# Editing a minibinder against N-alpha-acetyltransferase 40

Our story began at an arginine near the target's C-terminus, flanked by two binder glutamates and a binder phenylalanine. The target was N-alpha-acetyltransferase 40 from Chaetothyriales, possibly just one domain of it. Nothing here was measured: every structure and every effect on binding was predicted.

The target sequence: MAEPDRKRPRRNGDRSKLDAAPKEKLVEQVNALSGLEFFTKYGTSGAEGTSLAPCKPVKWTAADIPSQVLEQCLSLIESTSKEDYENSEIKWSASKKRKEMKLPDMKYIVLLDEKSDVAGFISLMVTYEDGYEVLYIYEIHFKAEWQGKGVGRKLMSAVESIGRNVGLVKVMLTVFKANSRAVRWYTKLGYVEDEFSPGPRKLRNGTVKEPNYIILSKTLKG

The starting minibinder, 94 residues long: DEELEELLRELLEELREYEEDELYFDPDEEGAELIEEIRFLVRERFGPMPGIIQEIGDLIIEYRNGILTIRDKENDITYEIERFPDGEFLLRRR

Structure prediction before any mutation:
């Protein structure tokens, strides 16, 4: 093969040629709001239909979540997920997870029990993924005594409603393949493998590497 | 991480050939595969969600918001590579 001049793939100077309509800048608009403004404008608090009793949902951002609550959420992630991390290339690190949990624009819905301890939580971020404006669920975890009671489905529905109210394209999340229970649960909720979830890849060194995770998504428009 | 570092160095050599500080482009097949392999390995080693900044030699790597960021400390240059649904990429350099 002749060696072409690889310096100059044709420049597409106007991205609008690739889209039928200009991309809305919802991510920037939403993330400019305070947590109170965000949840007031797009939330469905109290609109879930049924009570989450005896748990009380409380909403925070990464900037204002009390450290005691954050640490209980972190402990819950560890108890539910550490084994899966250790069986992956990522490995569990409480310090790295804590830093991720405090990323700007991260939002929390935390269920507090009657003793004000964390019974479960969901964390999310409105962000860009593969050019789409999406709602990304970072974590969803519950103490064992709160699992299997429909609480998770209610929180997922609330977050999906937020995504619709903002006008986002889809909800996205990552789940370890080894967590078969979670994969089946998301599937029942209508999540499918995302278009951009990586499959097995043959690397340049000849080895085939299969990811330990899958990216799932649920379309919010249409 | 020697495998990932080698790929990153190769990518940086390729990116230095572009003069623009912001460029939308369709890479050729070899370029697209290089970028995809780097994205694959970064996500495998550090997770597909926004994560902690990692150092590999003189490079600082982050995958966040669908953007692969490579900070070349030696040359004080930051490259951002964003993939779009149609397979096009955006390169920003600062």
């Amino acid at each position: 093969m002749a060696e072409p001049d690889r310096k100059r793939p044709r420049r597409n100077g106007d991205r609008s040629k690739l889209d039928a309509a200009p991309k809305e800048k919802l991510v920037e608009q939403v993330n400019a709001l305070s947590g109170l403004e965000f949840f007031t404008k797009y939330g469905t608090s109290g609109a879930e239909g049924t009570s989450l009793a005896p748990c009380k949902p409380v909403k925070w951002t990464a900037a204002d979540i009390p450290s005691q609550v954050l640490e209980q959420c972190l402990s819950l992630i560890e108890s539910t997920s550490k084994e899966d991390y250790e069986n992956s290339e990522i490995k569990w690190s409480a310090s790295k997870k804590r830093k991720e949990m405090k990323l700007p624009d991260m939002k929390y819905i935390v269920l507090l029990d009657e003793k004000s301890d964390v019974a479960g939580f969901i964390s999310l971020m409105v962000t860009y993924e593969d050019g789409y404006e999406v709602l990304y669920i970072y974590e969803i975890h519950f103490k064992a005594e709160w699992q299997g009671k429909g609480v998770g489905r209610k929180l997922m529905s609330a977050v999906e409603s937020i995504g619709r109210n903002v006008g986002l394209v889809k909800v996205m999340l990552t789940v370890f393949k080894a967590n078969s229970r979670a994969v089946r649960w998301y599937t029942k909720l209508g999540y499918v493998e995302d278009e951009f979830s990586p499959g097995p890849r043959k690397l340049r060194n000849g080895t085939v590497k299969e990811p330990n995770y899958i990216i799932l998504s649920k379309t919010l428009k249409g | 991480d020697e495998e990932l570092e080698e790929l990153l160095r190769e990518l940086l050599e390729e990116l230095r050939e572009y003069e623009e500080d912001e460029l939308y482009f369709d890479p050729d097949e070899e370029g697209a595969e290089l970028i995809e392999e780097i994205r694959f390995l970064v996500r495998e080693r550090f997770g597909p969600m926004p994560g902690i900044i990692q150092e590999i030699g003189d490079l600082i790597i982050e995958y966040r918001n669908g953007i692969l960021t490579i900070r070349d400390k030696e040359n004080d240059i930051t490259y951002e590579i964003e993939r779009f649904p149609d397979g096009e990429f955006l390169l920003r350099r600062r």

That arginine was the target's R201, and its partners were E33, E37 and F40 on the binder's second helix. The following binder loop laid P48, M49 and P50 against a tyrosine-rich patch of the target. A script chose the edits, each time applying them to the best design so far, which we called the template.

1. Relative to the starting template, D26H, P48V and N65L made a poorer predicted binder. V48 kept the proline's packing against target T174 and Y213, and position 26 stayed peripheral. Leucine, however, could not make N65's hydrogen bond to target T127, and binder Y63 lost its bond to target E129. Those polar losses may have mattered, though no edit was isolated.

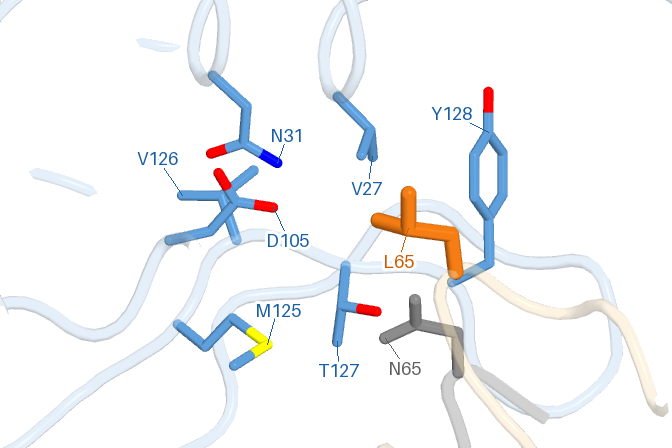
N65L near target V27, T127 and Y128, with the old side chain gray, the new one orange and target residues blue. Only one of the repeated predictions is pictured each time, with dashes for its possible hydrogen bonds; the discussion ignores those that don't recur across predictions.

2. The predicted binding call for E20D, E44L and F46R was no change. On the second helix, L44 removed a negative charge beside target E89 and still rested against target K209 and P211. D20 paired with target R11, while R46 hardly reached the surface. Binder E33 and R43 lost salt bridges, perhaps cancelling any benefit, and the template stood.

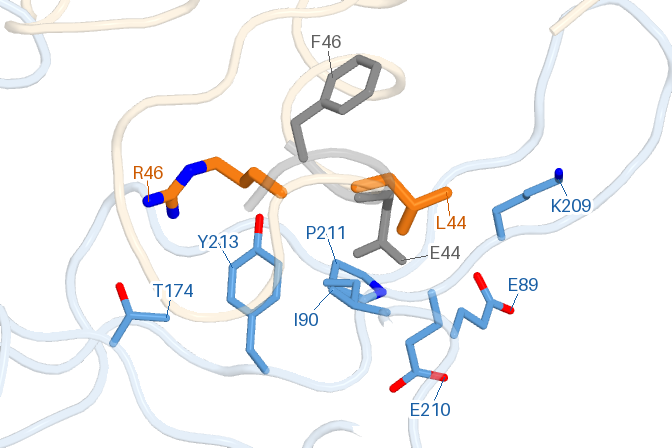
E44L and F46R with target E89, I90, K209 and P211.

3. G31S seemed to leave predicted affinity intact. This second-helix position lay at the fringe, where glycine grazed target R6 and serine grazed target K7. The added hydroxyl found no steady partner, and the edit was not kept.

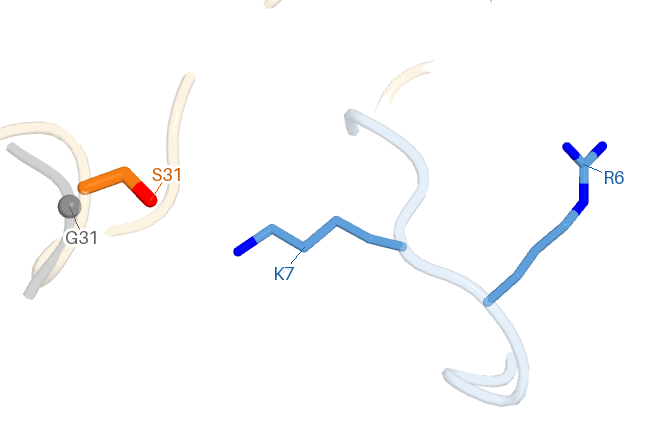
G31S beside target R6 and K7.

4. The I35M, I53F and R71Y variant showed better predicted binding and became the template. None of these positions, on the second helix and two strands, touched the target steadily before or after. Elsewhere, binder P48 gained packing against target I215, and binder I52 against target L103. An indirect effect through the binder's fold was plausible, but the contacts did not reveal the cause.

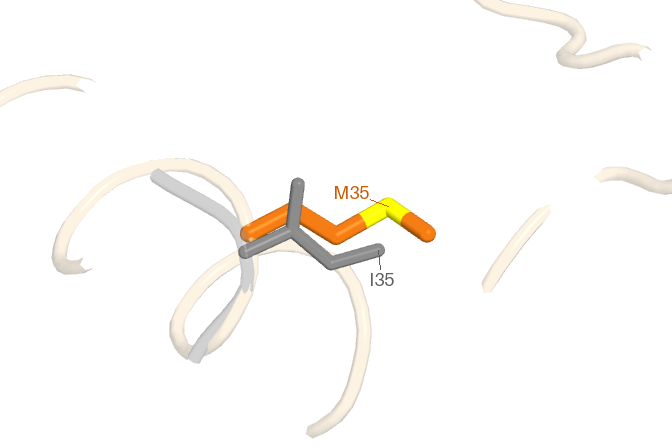
I35M, with no target residue close enough to draw.

5. Against this new template, Y24F, E29I and E33Y made a poorer predicted binder. F24 settled against target R10, R11, L18 and D19, and I29 against target K7 and P9. Yet Y33 gave up the glutamate's salt bridge and backbone hydrogen bond to target R201, and binder E37 lost its bridge there too. Extra packing near the target's N-terminus apparently could not repay those losses.

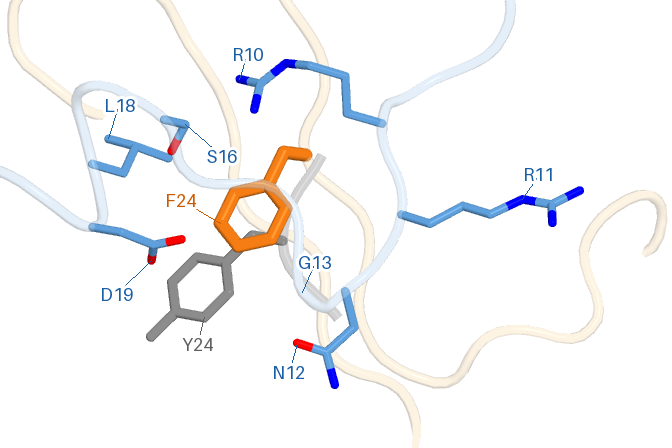
Y24F among target R10, R11, L18 and D19.

6. The computed binding call for R43F was a loss. In the template, this second-helix arginine lay only loosely near target E129 and D130, and phenylalanine made no firm contact either. A positive charge probably suited that acidic neighborhood better. Farther off, binder E37 lost its bridge to target R201, and binder P50 its packing with target Y136 and backbone bond to target Y138.

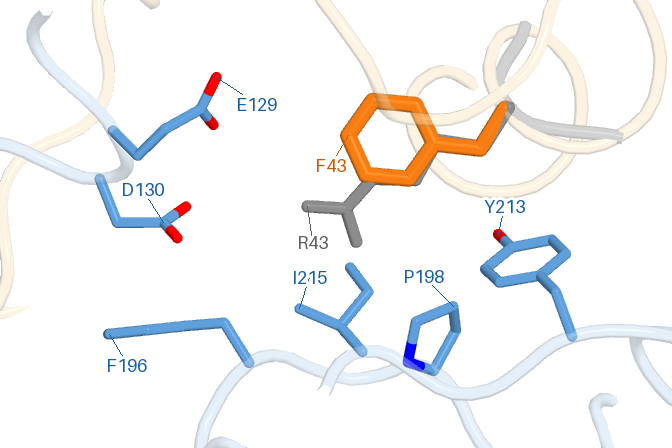
R43F with target E129, D130, P198 and Y213.

7. E37D appeared to preserve modelled affinity, and the template stayed. Although shorter, aspartate kept the salt bridge to target R201, the packing against target L203 and R204, and the hydrogen bond to the latter's backbone. Either acid seemed able to reach.

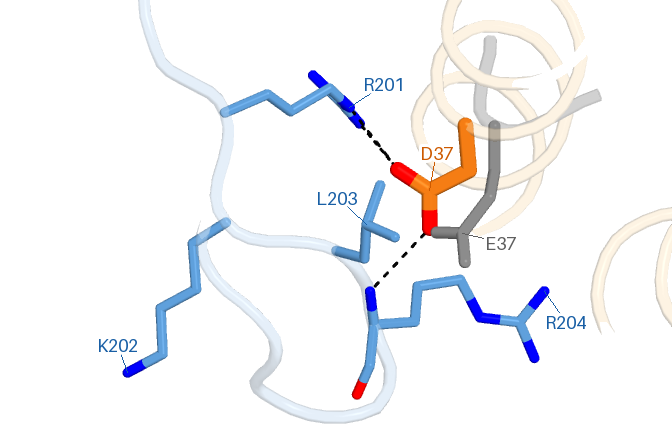
E37D against target R201, L203 and R204.

8. The L7E variant showed better predicted binding and was carried forward. On the first helix, leucine had leaned on target R204, whereas glutamate hydrogen-bonded to target N205. The salt bridge to target R204 passed from binder E10 to E14, and binder R39 gained one with target E129. This edit came alone and earned the credit, perhaps because an acid suited that polar, basic edge.

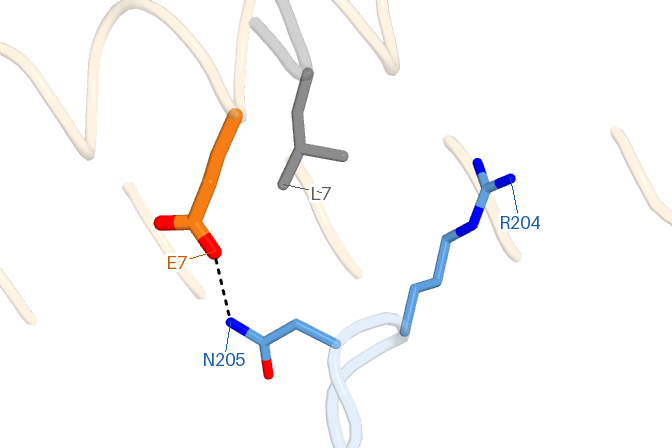
L7E beside target R204 and N205.

9. Relative to that template, E44L, I52F and Q54E made a better predicted binder, and all three were kept. L44 traded a hydrogen bond to target Y213 for packing against target E89 and K209, while staying on P211. On the second strand, E54 turned a glancing contact with target K96 into a salt bridge, and F52 had no steady partner. Since E44L had also appeared in the neutral second design, the new charge pair or the combination may have been responsible.

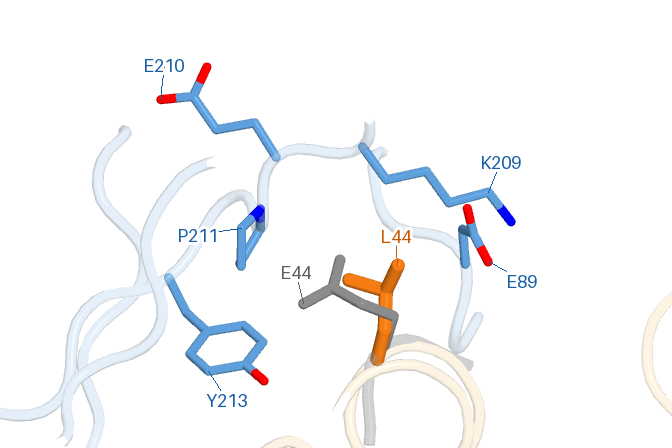
E44L with target E89, K209, P211 and Y213.

10. The predicted call for G31L, E36M and L44E was a loss of binding. The restored glutamate gave up leucine's packing against target E89 and K209, M36 loosened from target R201, and L31 made no lasting contact. Binder E37 also lost its bridge to target R201. This fitted a preference for leucine at position 44, without proving it.

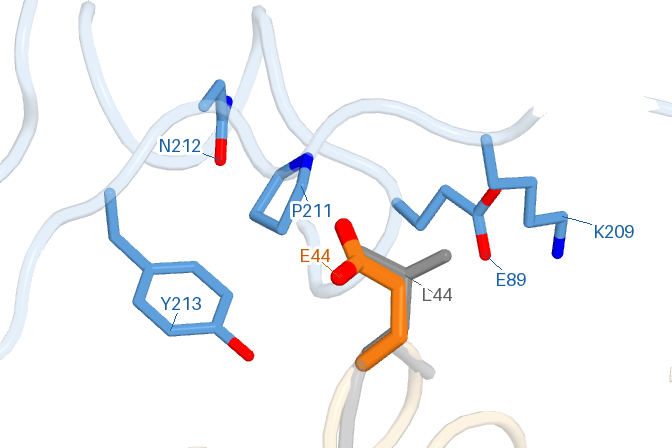
L44E with target E89, K209, P211 and Y213.

11. E33D seemed to leave computed affinity intact and was not adopted. Aspartate retained the backbone hydrogen bond and salt bridge to target R201 and also paired with target R204. Keeping the charge apparently sufficed, and the extra pairing brought no evident reward.

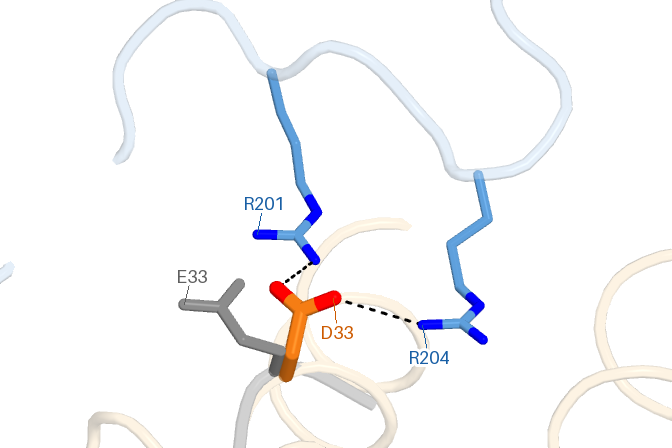
E33D with target R201 and R204.

12. The M49F, P50V and F84R variant showed poorer predicted binding. In the binder's loop, F49 lost methionine's contact with target E100. V50 held on to target Y138 but lost proline's packing against target E129 and Y136. R84, on the last strand, stayed marginal. A rigid ring and a branched side chain may have fitted this patch less closely than flexible methionine and compact proline.

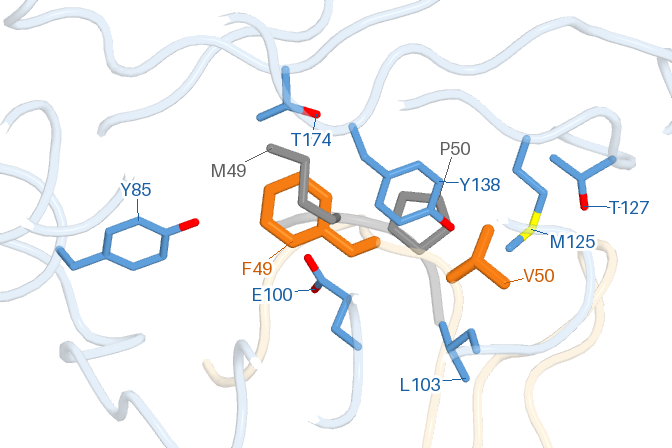
M49F and P50V among target Y85, E100, Y138 and T174.

13. Compared with the template, R64G made an equivalent predicted binder and was left behind. On the third strand, arginine had only skimmed target P104 and D105, and glycine had no stable contact. This side chain seemed dispensable for the interface.

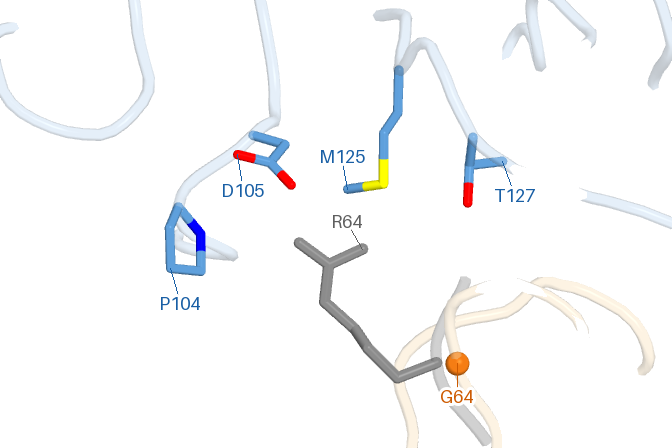
R64G near target P104, D105 and T127.

14. The modelled binding call for D26Y, E37Y and N65F was no change, so the template held. Y37 lost the salt bridge to target R201 but preserved the packing and the hydrogen bond to target R204's backbone. F65 exchanged its hydrogen bond for packing against target V27, T127 and Y128, and Y26 met target R10. Binder E33 also lost its bridge to target R201, so aromatic packing may have compensated for polar contacts that had looked essential earlier.

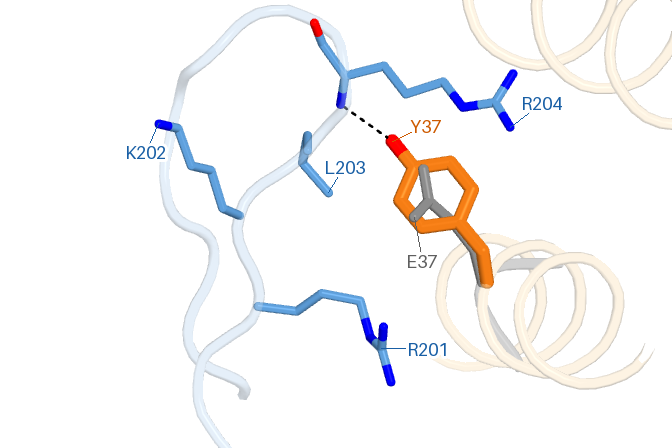
E37Y against target R201, L203 and R204.

15. E88W appeared to leave expected affinity where it was, and it was not retained. On the binder's final strand, glutamate had formed a salt bridge with target K17, while tryptophan lay against target R10 instead. Swapping one basic partner for another looked like an even trade.

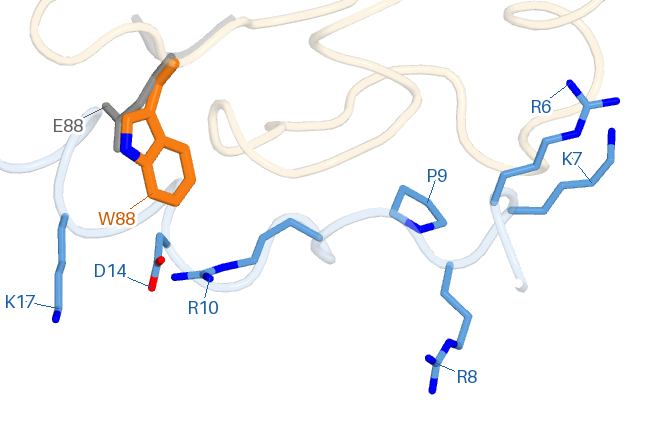
E88W near target R10, D14 and K17.

16. The L23D, M49G and Y63R variant showed poorer predicted binding. Glycine removed the side chain that had rested against target E100, Y138 and T174, and the backbone bond to target Y138 shifted from binder P50 to G51. R63 replaced tyrosine's hydrogen bond and packing at target E129 with a salt bridge, while D23 remained peripheral. An emptier, more flexible loop was a likely cause, though never tested alone.

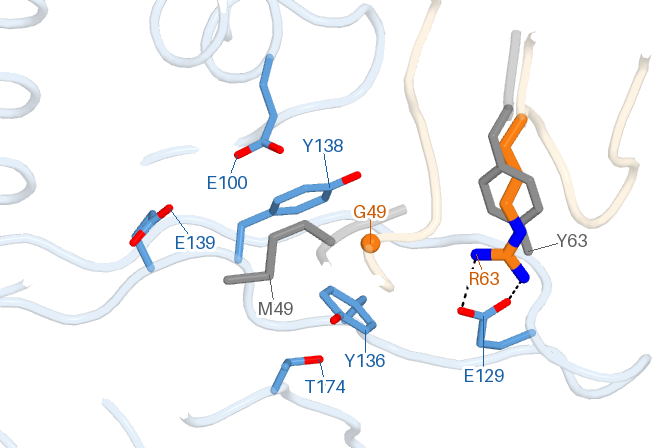
M49G and Y63R with target E100, E129, Y136 and Y138.

17. Relative to the template, E7L, E20D and M49R made an equivalent predicted binder and were not kept. R49 lay along target Y136 and Y138, hydrogen-bonded to target Y85 and bridged to target E100 and E139, though it approached the like-charged target K97. L7 rested against target N205, and D20 had no steady partner. Undoing the favorable L7E may have masked a benefit from arginine, but the effects could not be separated.

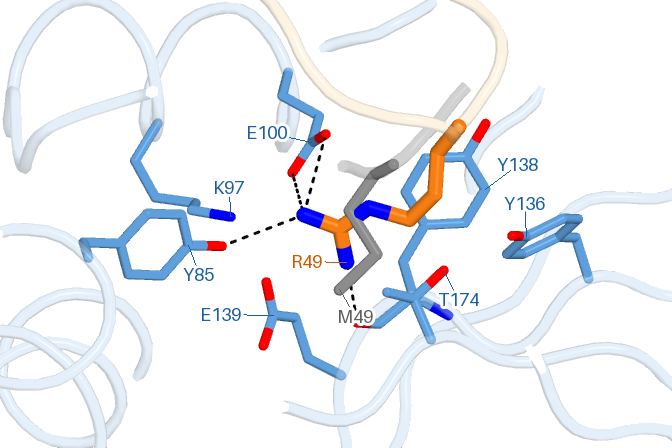
M49R among target Y85, K97, E100, Y138 and E139.

The best overall was design 9, which carried L7E, I35M, E44L, I52F, I53F, Q54E and R71Y. It was predicted to bind far better than the start, with a confidently modelled interface.

Its sequence: DEELEEELRELLEELREYEEDELYFDPDEEGAELMEEIRFLVRLRFGPMPGFFEEIGDLIIEYRNGILTIYDKENDITYEIERFPDGEFLLRRR

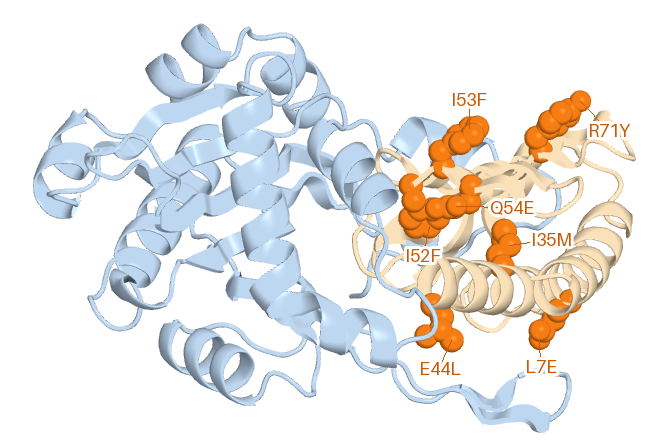
The final complex, with the target pale blue, the binder pale orange and side chains that differ from the start as orange spheres.

So what did this target want? Along its basic stretch from R201 to K209, the predictions favored acids around a hydrophobic center. Binder E7 helped at the edge, and either acid served at binder positions 33 and 37, with tyrosine tolerated at 37 alongside other aromatic edits. Binder F40 and L41, never edited, supplied packing together with L44. Complementary charges continued with binder R39 and R43 near target E129 and D130, and binder E54 opposite target K96.

At the tyrosine-rich patch, the predictions favored keeping binder P48 and P50 around a long, flexible residue at 49, methionine or possibly arginine. Nearby, binder Y63 and N65 provided hydrogen bonds. The clearest thing to avoid was phenylalanine at binder position 43. Less certainly, because they came with other edits, the predictions disfavored binders with tyrosine at 33, glutamate at 44, valine at 48 or 50, glycine or phenylalanine at 49, or leucine at 65. New packing against the target's N-terminal segment was no reliable route to stronger predicted binding.